Glutathione peroxidase and a nanobody: mutation-by-mutation notes on the interface

The target is a glutathione peroxidase from an unclassified Phenylobacterium, and the sequence here may be only one domain of it. Enzymes of this family use thiols to reduce peroxides. The binder is a nanobody (VHH). Everything below, structures and outcomes alike, is computed rather than measured, so read each binding effect as a prediction.

Target sequence: MSEETPPALPDRLSVDPNSPYYDADVLQRNVGVRFKGQDKTNVEEYCVSEGWVRLAVGNSKDRHGNALTMKLQGPVEPYYREG
Starting nanobody: DVQLQESGGGLVQAGGSLRLSCAASGSIDDYYLLGWWRQAPGKEREFVARIESNGNIKLADSVKGRFTISIDSAENTLALQMNRLKPEDTAVYYCFAARLYGYWGQGTQVTVSS

Here is the predicted structure of the unmutated complex.
Amino acid sequence: MSEETPPALPDRLSVDPNSPYYDADVLQRNVGVRFKGQDKTNVEEYCVSEGWVRLAVGNSKDRHGNALTMKLQGPVEPYYREG
Amino acid sequence: DVQLQESGGGLVQAGGSLRLSCAASGSIDDYYLLGWWRQAPGKEREFVARIESNGNIKLADSVKGRFTISIDSAENTLALQMNRLKPEDTAVYYCFAARLYGYWGQGTQVTVSS
């Protein structure tokens, strides 16, 4: 059985496998995120209804070895990228 | 930005094997999902295999038991071992790497003759 159209993108999606918002089936389909009308390539998590993205801050790590991120408020539009 | 380059494609008889490799310009360990997709002429690109940052692996039903996906961190490559190849495996195979935003390779042709 093949799926002819992708599922609707979730309201919230995270790259962290320990997050309840992690979804590898969605992530494998190449998701883009527009934030305030601009494509962002460093998004680690988004939430449309709450209006925020979590962005990776370069290669910086916190004291536990996790990627440093910053949360920015604003309009979020996730989409499936062509390709 | 990462550049991905596939290699190892070619022509093989049905029942044969090929090993595809995908080299990355940056560290492959920086990505949360890595995989292989394929596209036959006149068809949509379809999922083949993935490996997740926690080590979980998923294979498409059509290749389960025949294909194996792996990471070689020392070589900084993603690999796809393809065994017992069939003519219906003929396609261009694409490497894929994603944080959330994903990147595709240029593709490598695999042709399986009957």
């Amino acid at each position: 059985m093949s799926e002819e159209t992708p599922p609707a993108l979730p309201d919230r999606l995270s790259v962290d496998p320990n997050s309840p918002y992690y979804d590898a089936d969605v992530l494998q389909r190449n998701v883009g995120v527009r934030f305030k009308g601009q494509d962002k390539t460093n998004v680690e998590e988004y939430c449309v209804s709450e209006g925020w993205v979590r962005l990776a801050v370069g290669n910086s790590k916190d004291r536990h070895g996790n990627a440093l991120t910053m949360k920015l408020q604003g309009p979020v539009e996730p989409y499936y990228r062509e390709g | 930005d990462v550049q991905l380059q596939e290699s190892g494609g070619g022509l093989v008889q049905a029942g044969g094997s090929l090993r595809l490799s995908c080299a990355a310009s940056g560290s492959i360990d920086d990505y949360y999902l890595l995989g292989w997709w394929r596209q036959a002429p006149g068809k949509e690109r379809e999922f083949v295999a993935r490996i997740e940052s926690n080590g979980n692996i998923k294979l498409a039903d059509s290749v389960k038991g025949r294909f194996t996906i792996s990471i070689d961190s020392a070589e900084n490559t993603l690999a796809l071992q393809m065994n017992r190849l069939k003519p219906e495996d003929t396609a261009v195979y694409y490497c894929f790497a994603a944080r959330l935003y994903g990147y595709w390779g240029q593709g490598t042709q695999v042709t399986v003759s009957s």

Numbering is sequential along each chain, not an antibody scheme. The target site combines a helix stretch (A24, D25, L27, Q28), a greasy strand patch (L13, V31, V33) with E44, E45 and Y46 nearby, and loops that include V15, N30, T41, K61, G65 and R81. On the starting nanobody, CDR1 and CDR2 face mostly the helix and CDR3 mostly the strands. This starting design is the first baseline.

1. The first candidate carries E52F and R99M. In the baseline, binder E52 (CDR2) hydrogen-bonds to target Y22 and also rests against A24, while binder R99 (CDR3) forms a salt bridge with target E44. Owing to E52F and R99M, the complex is predicted to weaken severely, so the baseline stays. The model finds no trustworthy placement for this variant, leaving no new contacts to read. A likely factor is charge: methionine can't pair with E44 as arginine does.

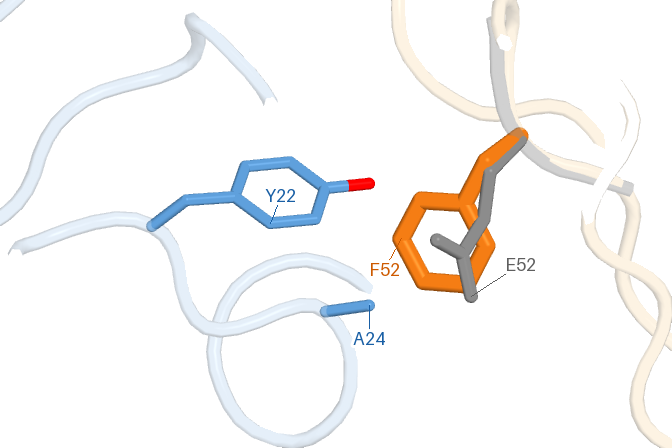
Close-up of E52F, with the old side chain in gray, the new one in orange and target residues Y22 and A24 in blue, the variant being laid onto the earlier design's pose. Here and below, any dashes link polar atoms that lie close in one sampled model; some don't hold up in repeat predictions, and the text doesn't count them.

2. Next come Y32W and R50Q. Y32 (CDR1) packs against target V15 and E44 and hydrogen-bonds to E44. R50 (CDR2) salt-bridges D25, hydrogen-bonds to Q28 and touches A24. As long as Y32W and R50Q are included, the binder is expected to underperform the baseline by a wide margin, and neither is kept. The predicted pose is too uncertain to show what replaces the old contacts. Glutamine is neutral, so losing the charge pair with D25 probably contributes.

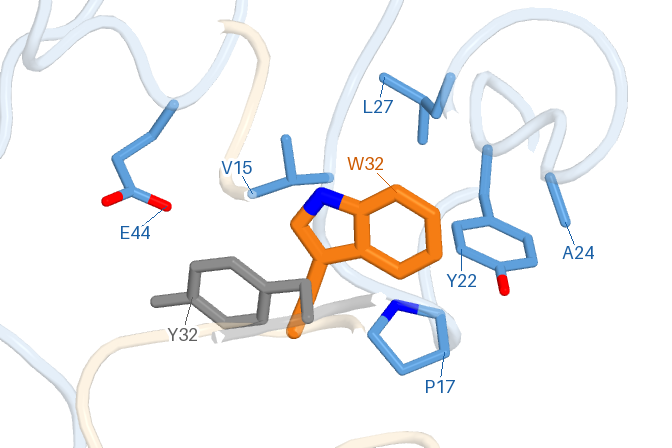
Close-up of Y32W beside target residues V15, P17, Y22, A24, L27 and E44.

3. This candidate pairs L33I with G102S. L33 (CDR1) sits against target A24, L27 and Q28; G102 (CDR3) has no side chain and uses its backbone to hydrogen-bond N30 and R81. Against the baseline, L33I plus G102S likely wins on binding, a plain predicted gain, and both mutations carry forward. I33 now touches only A24, while S102 hydrogen-bonds to N30 and keeps its backbone bond to R81. Binder W104 also picks up a hydrogen bond to N30, although R99 now sits near the like-charged K61. The new polar serine side chain may be what helps, but the pair isn't separated.

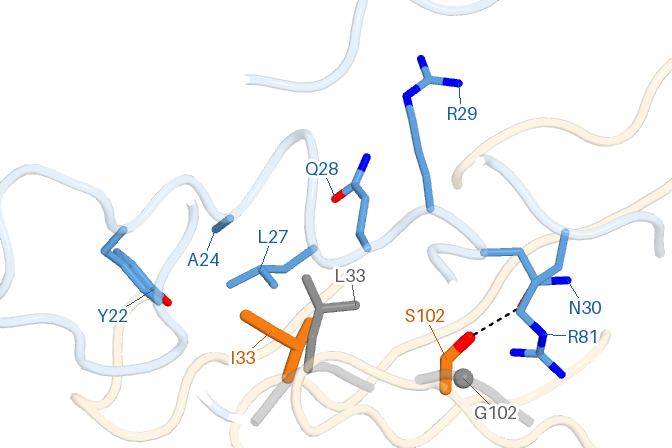
Close-up of L33I and G102S with target residues Y22, A24, L27, Q28, R29, N30 and R81.

4. From that new baseline, the candidate adds D29F, Y32K and I33V, all in CDR1. D29 makes no steady contact with the target, Y32 still packs on V15 and E44 with a hydrogen bond to E44, and I33 rests on A24. Flag on D29F, Y32K and I33V: possible affinity gain, again a plain one by prediction, and all three join the baseline. K32 keeps V15 and hydrogen-bonds to the backbone of target G65, V33 packs on L27 and Q28, and S102 adds a hydrogen bond to R81. F29 still touches nothing steadily, so its share is unexplained. Lysine's polar, charged end plausibly suits the exposed loop backbone.

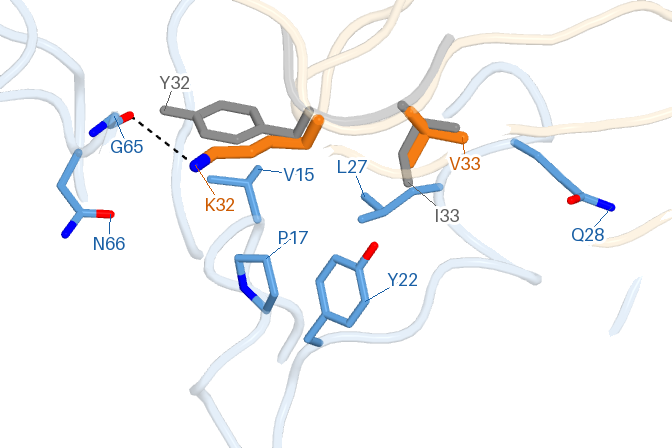
Close-up of Y32K and I33V with target residues V15, P17, Y22, L27, Q28, G65 and N66.

5. Now R50L, R99G and S102A are tried together. R50 holds D25, Q28 and A24; R99 pairs with E44 while lying against K61; S102 hydrogen-bonds to N30 and R81, with a further backbone bond to R81. Owing to R50L, R99G and S102A, the complex is predicted to weaken sharply, and the baseline is unchanged. No dependable pose comes out, so the new contacts are unknown. The likely reason is that both arginine charges facing acidic target residues vanish at once.

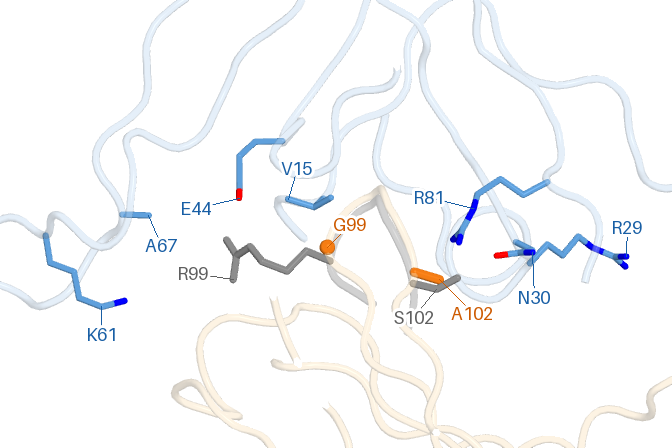
Close-up of R99G and S102A with target residues V15, R29, N30, E44, K61, A67 and R81.

6. K32M, R50Y and L100Y form the next candidate. K32 touches V15 and the G65 backbone, R50 makes its D25 and Q28 contacts, and L100 (CDR3) is buried among target L13, L27, V31, V43 and Y46. As long as K32M, R50Y and L100Y are included, the binder is predicted to fall far behind the baseline, which stands. The modelled placement is again unreliable. Tyrosine at 50 carries no positive charge for D25, one probable cost among three changes.

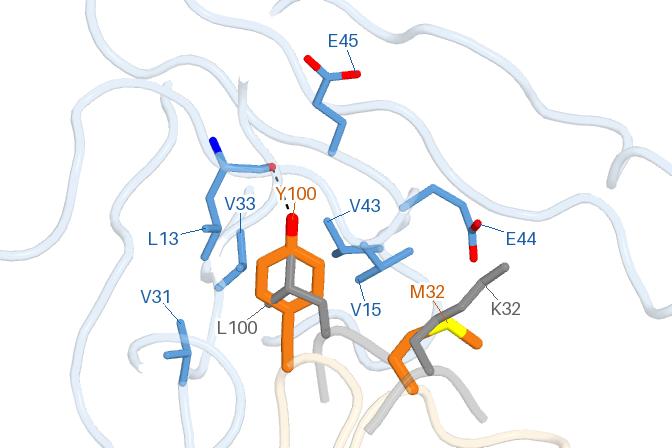
Close-up of L100Y and K32M with target residues L13, V15, V31, V33, V43, E44 and E45.

7. Here N54S meets Y101L. N54 (CDR2) packs on target P17; Y101 (CDR3) packs on T41 and R81 and hydrogen-bonds to R81. Against the baseline, N54S plus Y101L likely loses on binding, and heavily, so neither is adopted. This time there is a pose to inspect: S54 has no lasting contact, and L101 still covers T41 and R81 but has no hydrogen bond. Hydrogen bonds from K32 to G65, S102 to R81 and W104 to N30 disappear too. Leucine's lack of a polar group probably matters.

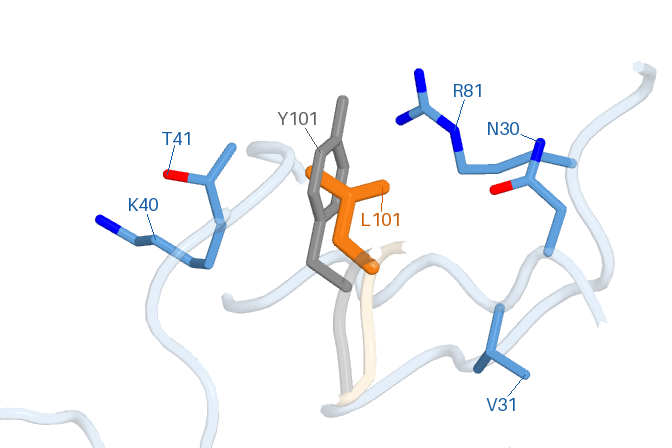
Close-up of Y101L with target residues N30, V31, K40, T41 and R81.

8. K58N and S102E follow. K58 (CDR2) salt-bridges target D25, alongside R50, and S102 bonds with N30 and R81. Flag on K58N and S102E: possible affinity loss, predicted to be large, and the baseline holds. The model offers no confident arrangement for either new residue. Neutral asparagine can't replace lysine's charge opposite D25, which is a reasonable partial explanation; the contribution of the bulkier, acidic E102 can't be isolated.

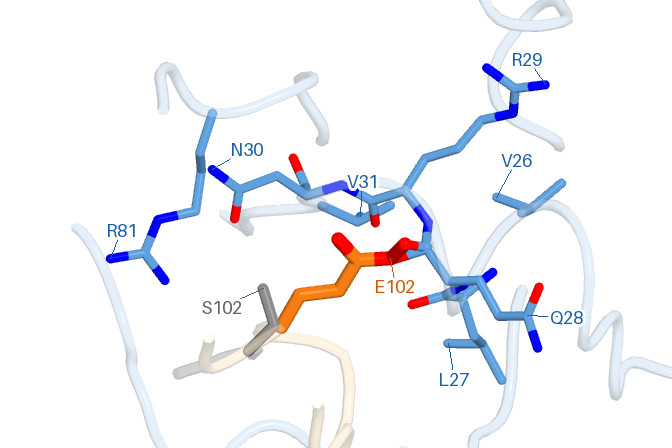
Close-up of S102E with target residues V26, L27, Q28, R29, N30, V31 and R81.

9. This candidate combines S53T, K58L and L100F. S53 (CDR2) only grazes P17, K58 pairs with D25, and L100 fills the greasy patch. Owing to S53T, K58L and L100F, the complex is expected to weaken greatly, and the baseline remains. T53 still just grazes P17 and L58 finds no steady partner, whereas F100 reaches more of the patch, adding V15, V33 and E44. K32 loses its G65 bond and W37 its bond to the Q28 backbone. The loss of charge at 58 may outweigh the fuller packing at 100.

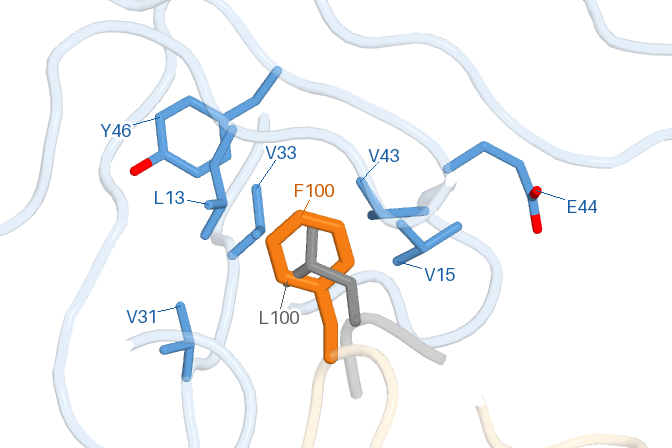
Close-up of L100F with target residues L13, V15, V31, V33, V43, E44 and Y46.

10. V33A, Y101S and S102G come as a set. V33 packs on L27 and Q28, Y101 on T41 and R81 with its hydrogen bond to R81, and S102 bonds with N30 and R81. As long as V33A, Y101S and S102G are included, the binder will, by prediction, trail the baseline badly, and nothing is carried over. The pose is too vague to list replacements. All three side chains shrink, so lost contact surface is a fair guess.

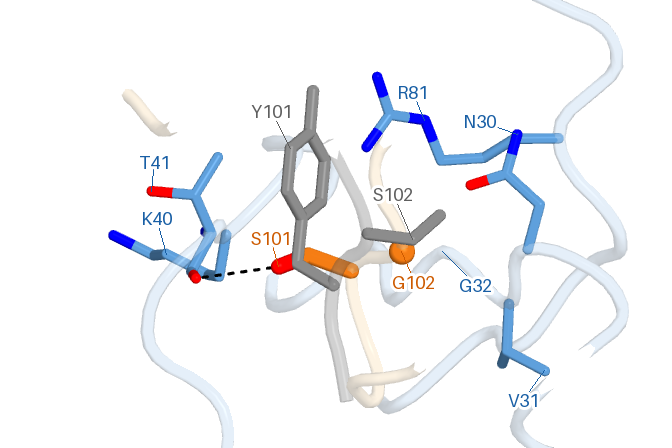
Close-up of Y101S and S102G with target residues N30, V31, G32, K40, T41 and R81.

11. Two lysines change next, through K32M and K58Y. K32 packs on V15 and bonds to the G65 backbone; K58 salt-bridges D25. Against the baseline, K32M plus K58Y likely loses on binding by a large predicted margin, so both lysines stay. No new contacts can be assigned with confidence. Since neither replacement is positively charged, the D25 pairing at 58 is a probable casualty.

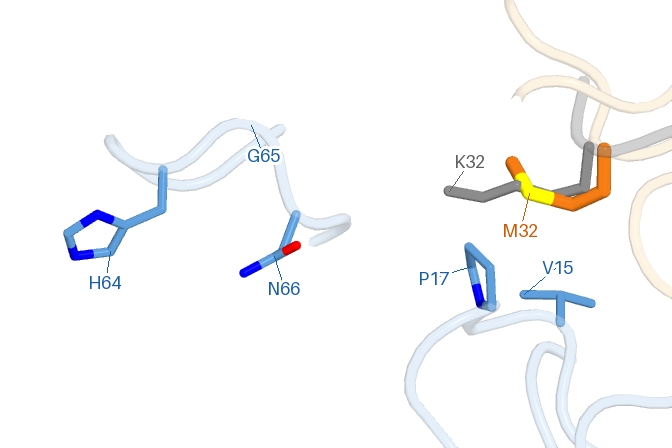
Close-up of K32M with target residues V15, P17, H64, G65 and N66.

12. E52L and S102A are the next pair. E52 hydrogen-bonds to Y22 and packs on Y22 and A24, while S102 bonds with N30 and R81. Flag on E52L and S102A: possible affinity loss, predicted to be severe, leaving the baseline in place. L52 keeps the packing but drops the hydrogen bond, and A102 retains only its backbone bond to R81. R50 also loses its salt bridge with D25, and K32 its G65 bond. Both new side chains are nonpolar, which fits the missing hydrogen bonds.

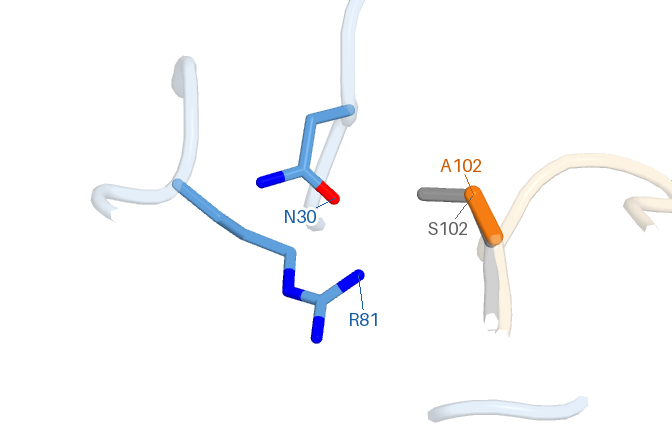
Close-up of S102A with target residues N30 and R81.

13. R50V and Y101A are changed together. R50 is the D25 and Q28 anchor, and Y101 lies on T41 and R81 with a hydrogen bond to R81. Owing to R50V and Y101A, the complex is predicted to weaken drastically, and the baseline keeps its place. The model can't settle the interface. Valine is uncharged and alanine is tiny, so lost charge and lost surface both plausibly contribute.

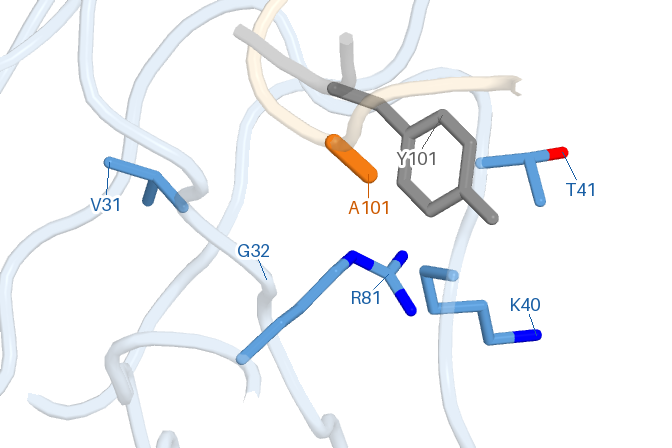
Close-up of Y101A with target residues V31, G32, K40, T41 and R81.

14. Three neighbors in CDR3 change through R99N, L100K and Y101Q. R99 pairs with E44, L100 occupies the greasy patch, and Y101 covers T41 and R81. As long as R99N, L100K and Y101Q are included, the binder is forecast to underperform the baseline by far, so all three are dropped. There is no reliable pose to compare. Placing lysine's charge among L13, L27, V31 and V43 is probably unfavorable.

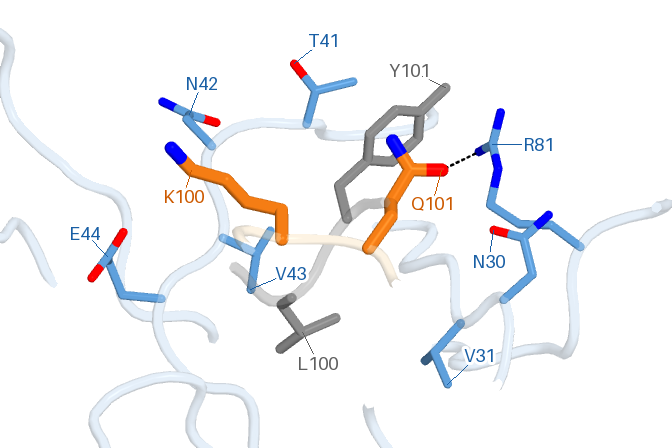
Close-up of L100K and Y101Q with target residues N30, V31, T41, N42, V43, E44 and R81.

15. This candidate holds L100F, Y101R and Y103S. L100 and Y101 have their usual partners, the patch and T41/R81, while Y103 only brushes T41. Against the baseline, L100F, Y101R and Y103S together likely lose on binding, heavily by prediction, and the baseline stays. F100 gains contacts, including V15, V33, E44 and E45. R101 still packs on T41 and R81, but S103 touches nothing steadily. Two arginines now sit close together, and that like-charge repulsion is a likely penalty.

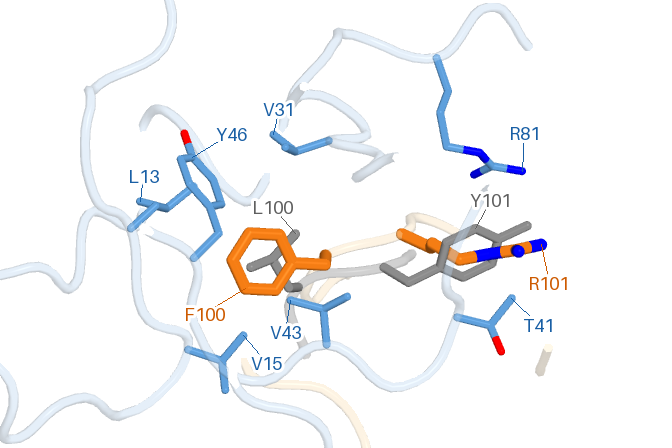
Close-up of L100F and Y101R with target residues L13, V15, V31, T41, V43, Y46 and R81.

16. R50Y, R99Y and L100F go in together. The two arginines pair with D25 and E44 respectively, and L100 fills the patch between them. Flag on R50Y, R99Y and L100F: possible affinity loss, again a large one in the predictions, with the baseline retained. No firm pose emerges. Tyrosine is aromatic but neutral, so both charge pairings are probably lost.

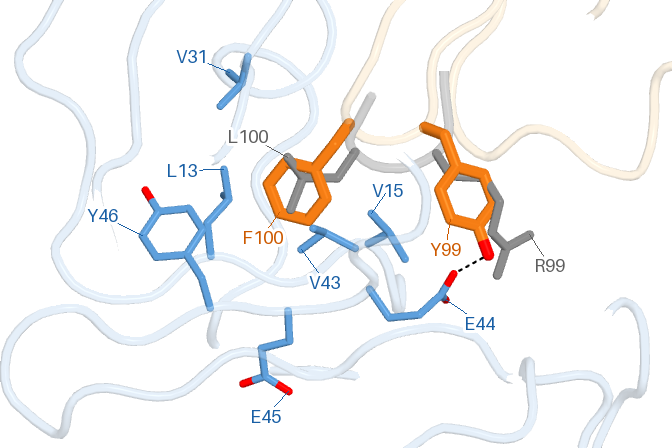
Close-up of L100F and R99Y with target residues L13, V15, V31, V43, E44, E45 and Y46.

17. E52T and L100V both shorten a side chain. E52 bonds to Y22 and packs on A24; L100 contacts L13, L27, V31, V43 and Y46. Owing to E52T and L100V, the complex is predicted to weaken markedly, far below the baseline, which remains. T52 hardly reaches Y22 or A24. V100 loses L13 and V31, though it touches E44 and gains a backbone-to-backbone hydrogen bond with V43. Smaller side chains filling less space is the simplest reading.

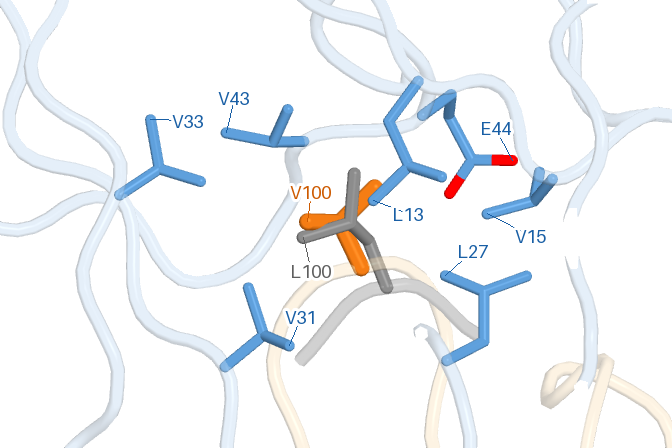
Close-up of L100V with target residues L13, V15, L27, V31, V33, V43 and E44.

18. Finally, R50T and Y101F are tested. R50 makes its D25, Q28 and A24 contacts; Y101 packs on T41 and R81 and hydrogen-bonds to R81. As long as R50T and Y101F are included, the binder is predicted to do far worse than the baseline, so neither is kept. The new contacts can't be resolved. Phenylalanine keeps the ring but lacks the hydroxyl, and threonine lacks the charge; either could hurt.

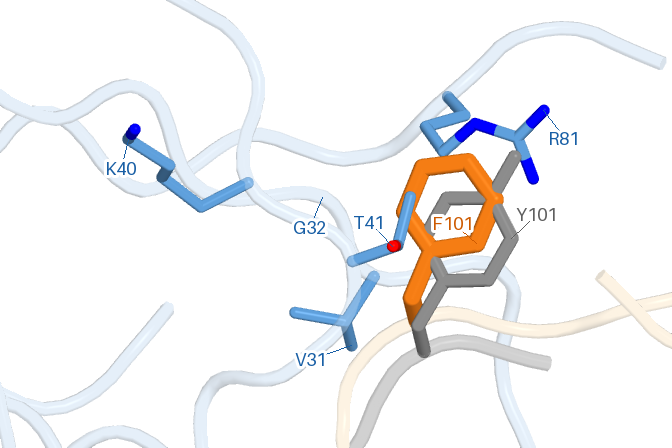
Close-up of Y101F with target residues V31, G32, K40, T41 and R81.

The best design overall is therefore the baseline set by candidate 4. Relative to the start it carries D29F, Y32K, L33V and G102S, and it is predicted to bind far better.

Final nanobody: DVQLQESGGGLVQAGGSLRLSCAASGSIFDYKVLGWWRQAPGKEREFVARIESNGNIKLADSVKGRFTISIDSAENTLALQMNRLKPEDTAVYYCFAARLYSYWGQGTQVTVSS

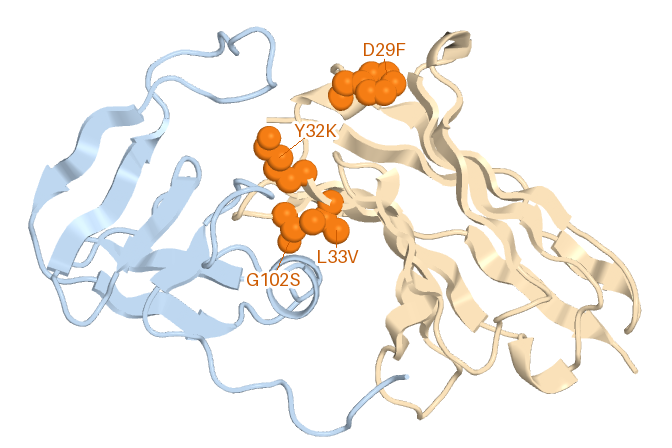
The whole final complex, with the target in pale blue, the binder in pale orange and the side chains that differ from the start as orange spheres.

What does this target want from a binder? The predictions favor positive charge opposite its acidic residues: R50 and K58 facing D25, and R99 facing E44. Every neutral replacement at these positions comes out far worse, though always alongside other mutations, so no single position is proven essential. E52 looks best kept as a polar partner for Y22, since F, L and T all sit in losing candidates.

For the greasy patch around L13, L27, V31 and V43, the predictions favor leucine at 100. Valine fills less and lysine brings charge. Phenylalanine makes more contacts yet never appears in a winner, so more contact alone is no guide. At 101, tyrosine combines packing on T41 and R81 with a hydrogen bond, and none of its six replacements does well in company.

Small adjustments are favored at the edges: serine at 102 for N30 and R81, lysine at 32 for the G65 loop, and a compact valine at 33 against the helix. F29 travels with the winners, but its role is unclear. The thing to avoid is trading these charged and polar anchors for neutral or greasy side chains, with the caveat that the mutations were never tested singly.